# Tuning a minibinder against an OmpA-like domain protein

The target is an OmpA-like domain-containing protein from Gammaproteobacteria, possibly just one domain of it. Its site combines a largely hydrophobic N-terminal helix, running from K2 to A17, with strand residues such as K81, W83 and Y103, and loop residues W23 and D87.

Target sequence: MKYLFLLILIFSISVFAKESSPWSNIKVIQSYPDYGGGDVILTLDSSSSICKGFWLKKDSPGQETTFSMLLSAYHSKTKIKVWGHTDDSSKWPGSVKHFCRIYTVAYL

The binder has 75 residues in three helices. All three touch the target's helix, and helix 3 also reaches the strands.

Starting binder: DSPVEEVVRIIRQVLKDDPNEIRTFIGILKGVERMLARMLDEAINNGDSPETIFLILQRLEFVRDIRKALEKVLQ

Folding the sequences together gives this model.
């Protein structure tokens, strides 16, 4: 009984820290060359429940690859899905709106 | 606190910090990790959606992180 309860707890919590967007076109992509050392933000035409937008931290190991995917999708009007970290410490500090730090981006 | 730290705290409370109970649960988590890894391989080979693959991978990473944290508790 107690081990099953703990497994249910783990599986329930595993999804709280991240949220995915609908498949959507990028509405706005904006670069801040100085703020955060070079942060990039974006919004989608279809918003998520928690994540009103997303941000790409400049010092992320995959920043250049991810930015290339975002720029290409914006230019080509390709629908994407974005997963964001939903915890408060992962919010973009440059806005009162909840911009979630990007975990991953996918094309279909 | 991170979600991993919070879950580990709850696990320790429920198991009353009993090393034998924690060791048993680590074994269970290792079994769950193996199952999730197999499911991930199957999902990739079947060409399942990015959503399905992400869900499996996120669960595998979370279970693995909890298991590793519990192993540290026993040290």
């Amino acid at each position: 009984m107690k081990y099953l309860f703990l497994l249910i707890l783990i599986f329930s919590i595993s999804v709280f820290a991240k949220e995915s967007s609908p498949w959507s076109n990028i509405k706005v992509i904006q670069s801040y060359p100085d703020y955060g050392g070079g942060d990039v933000i974006l919004t989608l035409d279809s918003s998520s429940s928690i994540c009103k937008g997303f941000w790409l931290k400049k010092d992320s190991p995959g920043q250049e690859t991810t930015f290339s995917m975002l720029l290409s999708a914006y230019h080509s009007k390709t629908k994407i899905k974005v997963w964001g970290h939903t915890d408060d410490s992962s919010k973009w500090p440059g806005s009162v709106k909840h911009f979630c730090r990007i975990y991953t981006v996918a094309y279909l | 606190d991170s979600p991993v730290e919070e879950v580990v705290r709850i696990i320790r409370q429920v198991l009353k910090d009993d090393p034998n109970e924690i060791r048993t649960f680590i074994g269970i988590l290792k079994g769950v990790e193996r199952m999730l890894a197999r499911m991930l391989d199957e999902a990739i080979n079947n060409g399942d959606s990015p959503e399905t693959i992400f869900l499996i991978l996120q669960r595998l990473e979370f279970v693995r992180d909890i298991r590793k944290a519990l192993e540290k508790v026993l040290q």

Every structure and binding effect here is computed, not measured. Each mutant is built on the parent sequence, meaning the best design up to that point, and compared with it.

## Helix 1 and the target's D87 loop

The first mutant is P3Y+E21D. Binder P3, in helix 1, only grazes target I13, while E21, in helix 2, forms a salt bridge with target K2 and a hydrogen bond to target Y3. This variant is predicted to perform better than the start, and it becomes the parent sequence. D21 keeps both polar links, and the new tyrosine lies against target I13, F16, A17 and D87. The ring's added coverage is the likelier cause, though the swaps arrive together.

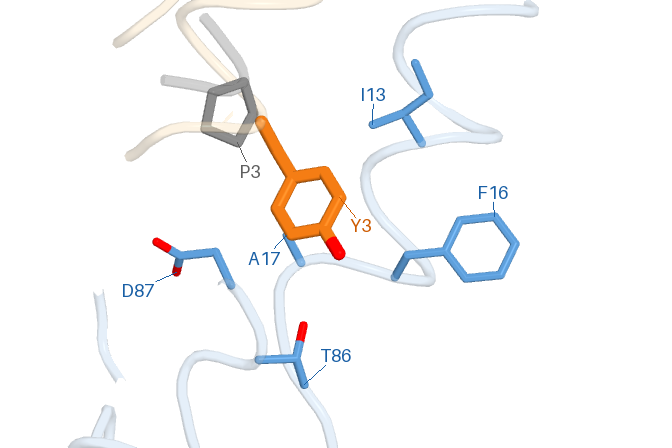
P3Y beside target I13, F16, A17 and D87, with the old side chain gray, the new one orange and target residues blue. Here and below, any dashes link polar atoms that lie close in one sampled model; a bond that most other predictions lack is treated as absent in the text.

Y3P+I11T changes that tyrosine along with binder I11, a helix 1 neighbor of target L6. Judged against the parent sequence, it confers diminished predicted binding and is dropped. T11 still meets target L6, but proline hardly reaches target I13. Losing the ring probably matters, as may putting a hydroxyl beside a leucine.

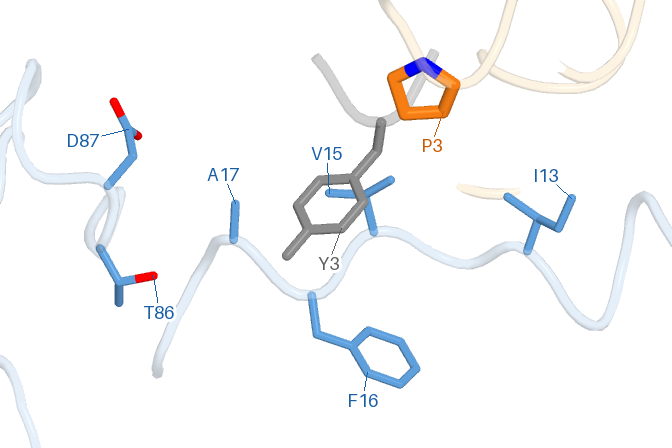
Y3P with target I13, F16, A17 and D87.

## Helix 3 across the target's helix and strands

In helix 3, F54 rests on target W83 and T104, and R59 on target F11. Introduce F54M+R59H and you get a predicted improvement in binding, so both swaps join the parent sequence. M54 contacts target W83, Y103 and T104, while H59 stays on target F11 and adds a hydrogen bond to S14. Flexible methionine may fit between the aromatics more easily, and histidine offers both a ring and a polar partner. Either could be responsible.

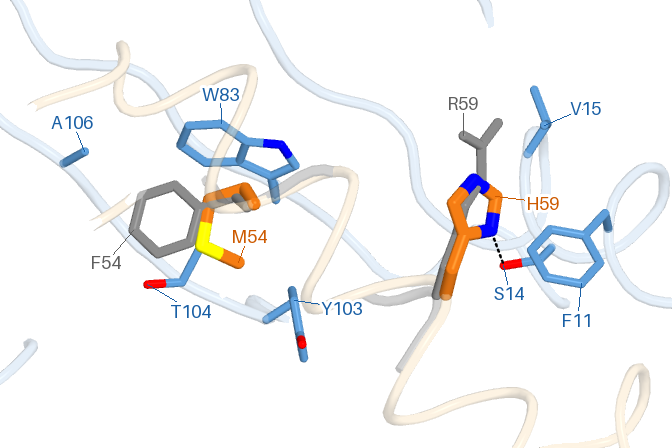
F54M and R59H among target F11, S14, W83, Y103 and T104.

T24I+F62Y alters a helix 2 contact with target Y3 and the helix 3 ring that covers target I10, I13 and S14. In the model it performs far worse than the parent sequence, which stays. I24 keeps its partner, but Y62 loses target I13, and binder Q58 loses its hydrogen bond to the backbone of target S14. The extra hydroxyl may be hard to accommodate on this greasy surface.

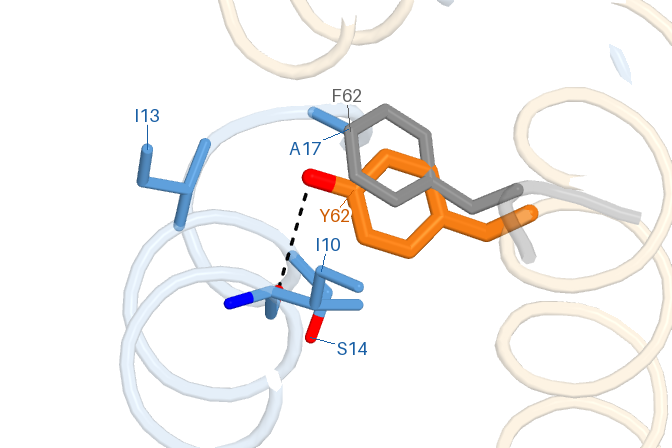
F62Y with target I10, I13, S14 and A17.

I10W+E61W puts tryptophan at binder I10, which touches target L9, and at E61, which hydrogen-bonds to target Y103. The pair confers weaker computed binding than the parent sequence and is set aside. Both rings touch the same partners as before, but the hydrogen bond is gone. Bulk seems a poor substitute for a carboxylate that can accept a bond from tyrosine's hydroxyl.

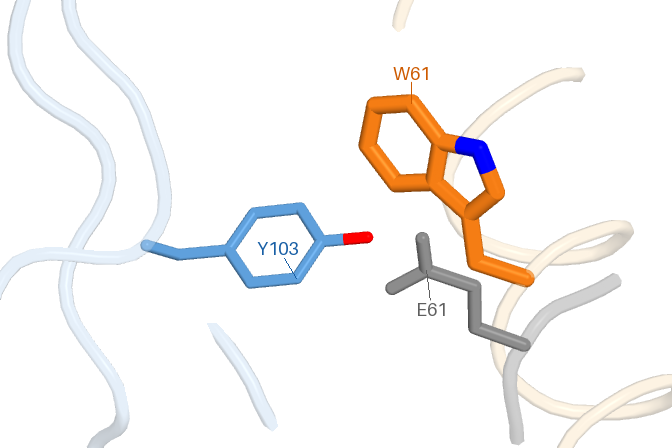
E61W beside target Y103.

## Along the target's N-terminal helix

Binder Y3 now touches target I13, A17 and D87, and H59 touches target F11 and bonds to S14. Revert both with Y3P+H59R and the prediction is a large decline in binding, so neither reversal is kept. Proline makes only glancing contact, and although arginine reaches target F11 and S14, both binder 59 and Q58 lose their hydrogen bonds to that serine. The losses at the two sites plausibly add up.

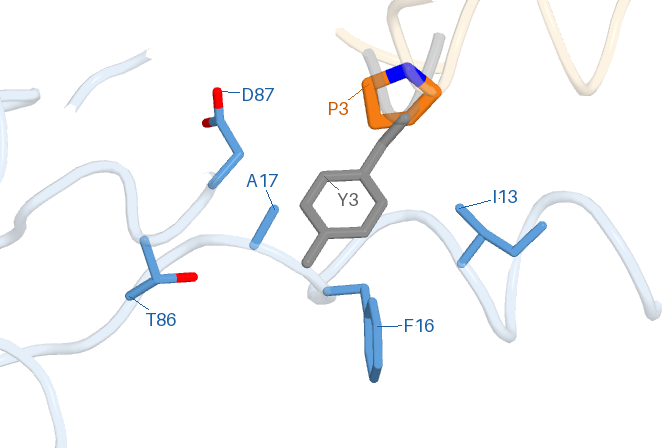
Y3P near target I13, A17 and D87.

S2N+V63L changes two marginal positions: binder S2 skims target D87 and S89, and V63 skims target I10 and F11. The variant is predicted to perform on par with the parent sequence, which is retained. N2 remains peripheral, while L63 makes fuller contact with target I10 and F11. The contacts don't explain why that brings no gain.

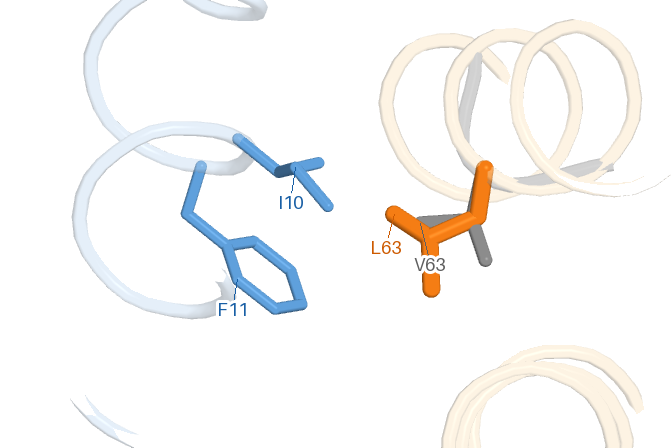
V63L with target I10 and F11.

V7E+L36T replaces binder V7, against target I13, and L36, against target F11. Compared with the parent sequence, it confers diminished binding in the model and goes no further. E7 shifts to target L9 and I10, hydrogen-bonding to the latter's backbone, while T36 has no lasting contact. The new bond probably cannot repay a charge among hydrophobic residues and a lost leucine contact.

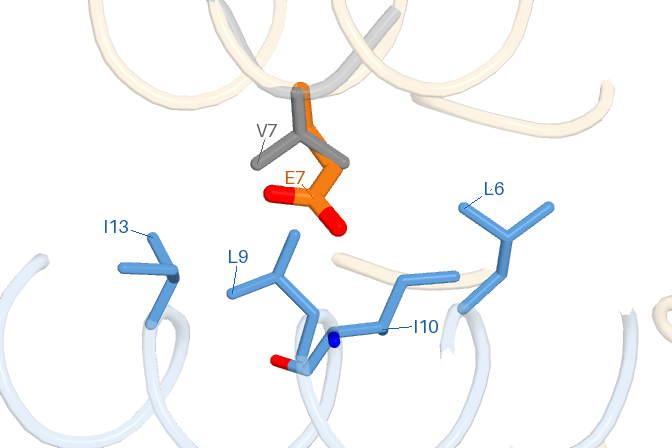
V7E among target L6, L9, I10 and I13.

Y3P+I11T returns on the updated parent sequence, again changing the binder's contacts with target I13, A17 and D87 and with target L6. What you get is a predicted decline, and the pair is discarded. T11 holds its place, but proline keeps only target D87. This again suggests that the tyrosine's reach to the target helix is useful.

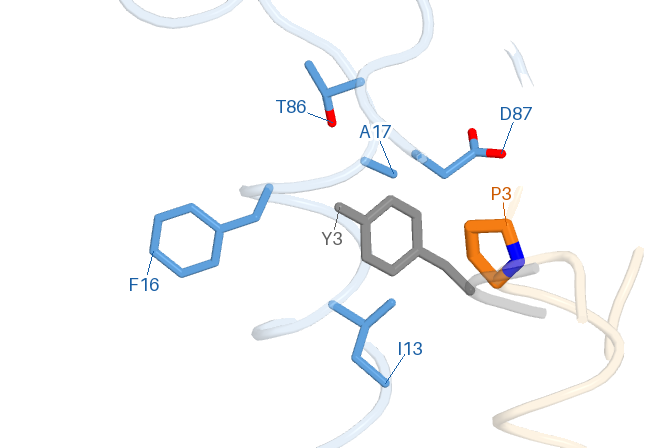
Y3P beside target I13, A17, T86 and D87.

S2T+V7N alters binder S2, at the fringe of target D87 and S89, and V7, the neighbor of target I13. It is predicted to perform far worse, leaving the parent sequence in place. The model cannot settle on a reliable bound arrangement, so there are no contacts to read. Asparagine at 7 is a suspect, since it is polar and a poor helix former.

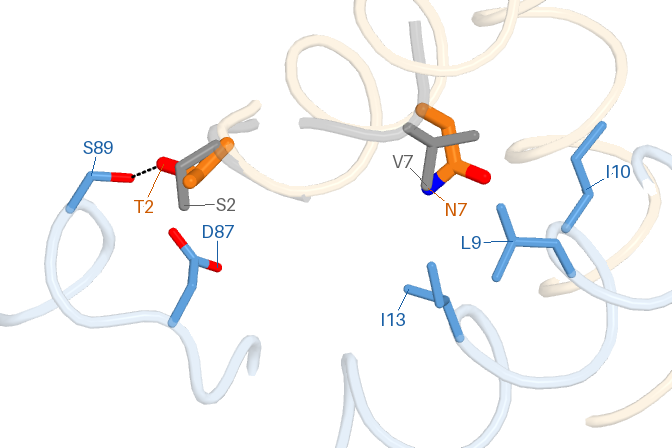
V7N and S2T with target L9, I10, I13, D87 and S89.

## The W23 region and the middle of the interface

Y3V+P50E changes the tyrosine on target I13, A17 and D87, plus binder P50, which sits in helix 3 against target W23 and L108. The pair confers sharply diminished predicted binding and is not carried forward. V3 reaches only target D87. E50 touches target W23 and W83, but neighboring binder E51 loses its hydrogen bond to W23 and its close fit against target K81. Valine may be too short, and adjacent glutamates may disturb each other.

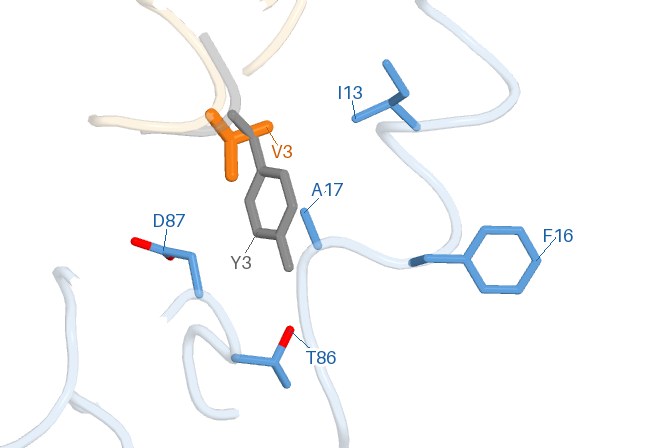
Y3V with target I13, A17 and D87.

Binder F25 spans target Y3, L6, L7 and I10, while F62 covers target I10, I13 and S14. Introduce F25I+F62W and modelled binding declines, so the parent sequence stands. W62 adds target A17 and a hydrogen bond to the backbone of target I10, but I25 only brushes its remaining partners. Shrinking position 25 may outweigh anything tryptophan offers, though tryptophan could carry its own cost.

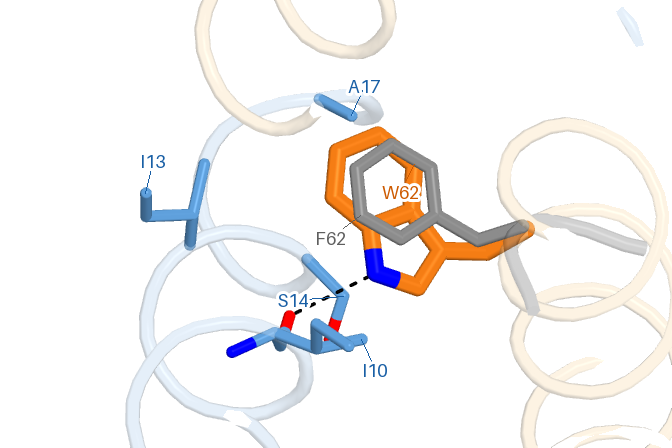
F62W against target I10, I13, S14 and A17.

D1E+F62L pairs a swap at the binder's tip, faintly touching target D87, with another at the ring over target I10, I13 and S14. Its computed performance is far below the parent sequence's, and it is dropped. E1 has no stable contact, and L62 retains only target I10. Binder Y3 also loses target A17 and D87, and V7 loses target I13, suggesting that the ring at 62 helps seat helix 1.

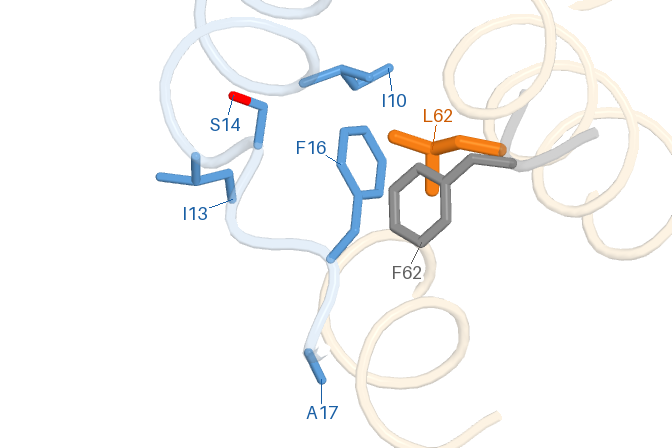
F62L with target I10, I13, S14 and A17.

V32L+E61R changes a helix 2 contact with target F11 and the glutamate bonded to target Y103. Relative to the parent sequence, it confers weaker predicted binding and is left behind. L32 still meets target F11, while R61 scarcely touches Y103. As with tryptophan at 61, the missing hydrogen bond is a likely cost.

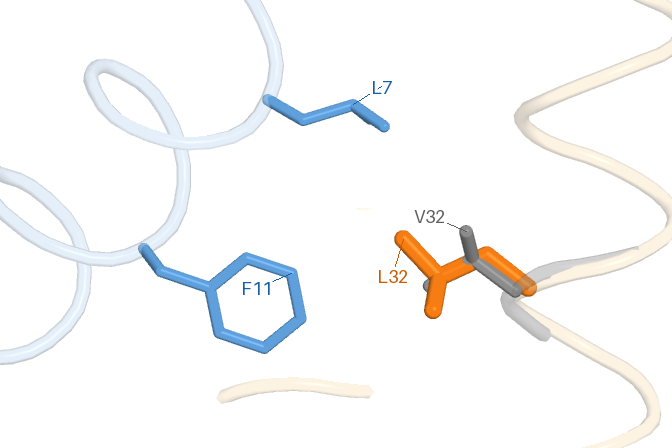
V32L beside target L7 and F11.

Binder E51 hydrogen-bonds to target W23 and lies against K81, and E61 bonds to target Y103. Make E51D+E61K and you get a predicted decline, so both glutamates stay. D51 forms a salt bridge with target K81 but loses W23, perhaps for lack of reach. Lysine, which cannot accept a hydrogen bond, makes little contact with target Y103.

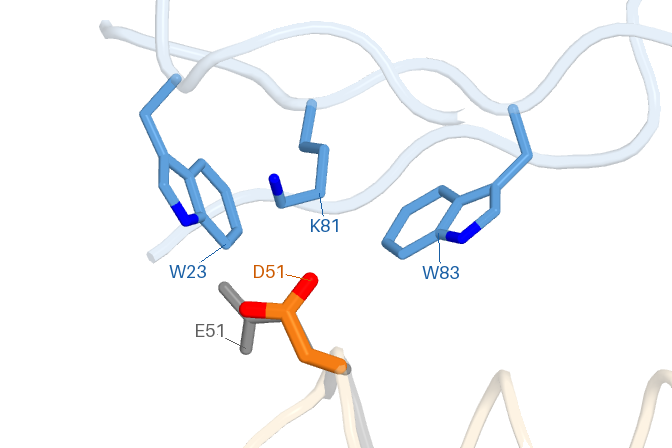
D51, from the E51D swap, with target W23, K81 and W83.

F25V+L36V shortens two helix 2 residues, the first covering target Y3, L6, L7 and I10 and the second touching target F11. The variant performs worse than the parent sequence in the model and is not kept. V25 holds only target Y3, and V36 loses steady contact. Valine seems too small to bridge the gap between these helices.

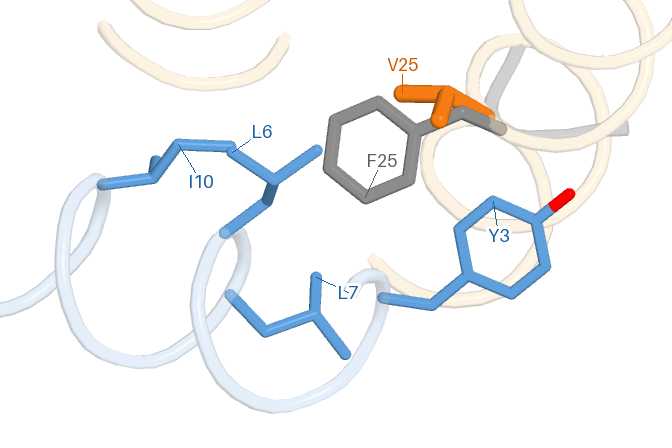
F25V with target Y3, L6, L7 and I10.

## The flanks of helices 3 and 1

P50I+I66T changes binder P50, against target W23 and L108, and I66, against target I10. Judged against the parent sequence, it confers improved predicted binding, and both swaps are adopted. I50 nestles against target W23 and W83, T66 barely reaches target I10, and binder F62 gains target A17. Glutamate at 50 met the same tryptophans, so isoleucine's nonpolar character may be what helps, although neither was tried alone.

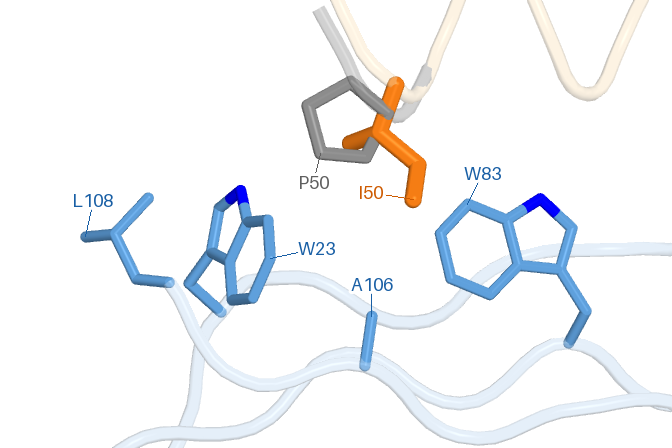
P50I among target W23, W83, A106 and L108.

Binder V14 touches target L6, and K16, in a loop, has no consistent partner. Introduce V14E+K16G and there is essentially no shift in predicted binding, so the parent sequence remains. E14 touches target F5 and L6, and G16 stays clear. Glutamate may lay its carbon stem on the target while keeping its charge in water.

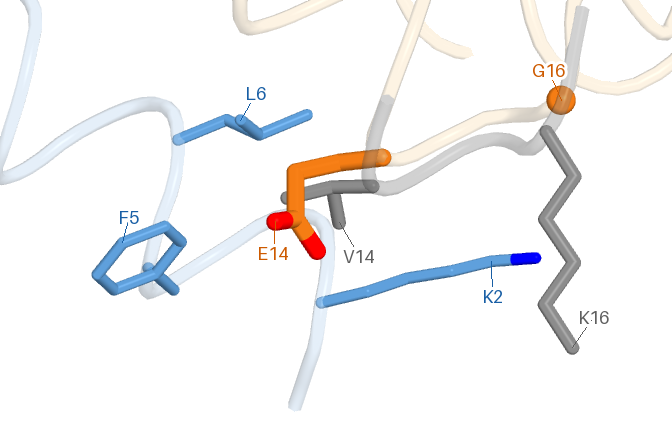
V14E and K16G near target K2, F5 and L6.

S2N+I10L changes binder S2, now against target D87, and I10, against target L9. The variant is predicted to perform about as well as the parent sequence and does not replace it. N2 lightly touches target D87 and S89, while L10 keeps target L9, as one might expect of so similar a side chain.

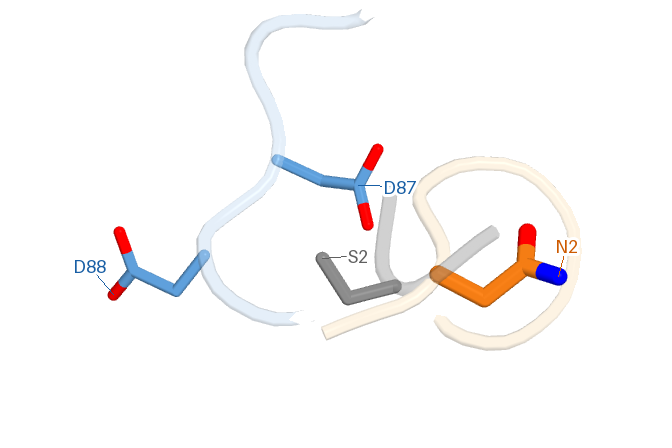
S2N beside target D87 and D88.

## What this target wants

The best design carries P3Y+E21D+P50I+F54M+R59H+I66T. It is predicted to bind far better than the start, with a confidently modelled interface.

Final binder: DSYVEEVVRIIRQVLKDDPNDIRTFIGILKGVERMLARMLDEAINNGDSIETIMLILQHLEFVRDTRKALEKVLQ

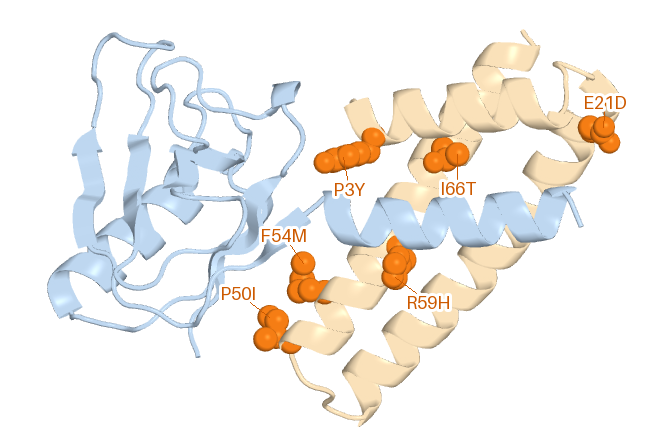
The final complex, with the target pale blue, the binder pale orange and side chains that differ from the start as orange spheres.

Every mutant paired two swaps, so individual preferences are inferences. The predictions favor broad nonpolar coverage of the target's helix: tyrosine at binder 3, phenylalanine at 25 and 62, valine at 7 and leucine at 36. Over the target's tryptophans and strands, they favor isoleucine at binder 50 and methionine at 54.

The favored polar residues each have a specific partner. Binder D21 pairs with target K2 and Y3, E51 with target W23 and K81, Q58 and H59 with target S14, and E61 with target Y103.

Binder positions 2, 14 and 16 look more forgiving, as does leucine at 10 or 63. The predictions argue against smaller side chains at binder 3, 25, 36 and 62, tyrosine at 62, polar residues at 7, an acid at 50, and trading E61 for a basic or bulky residue.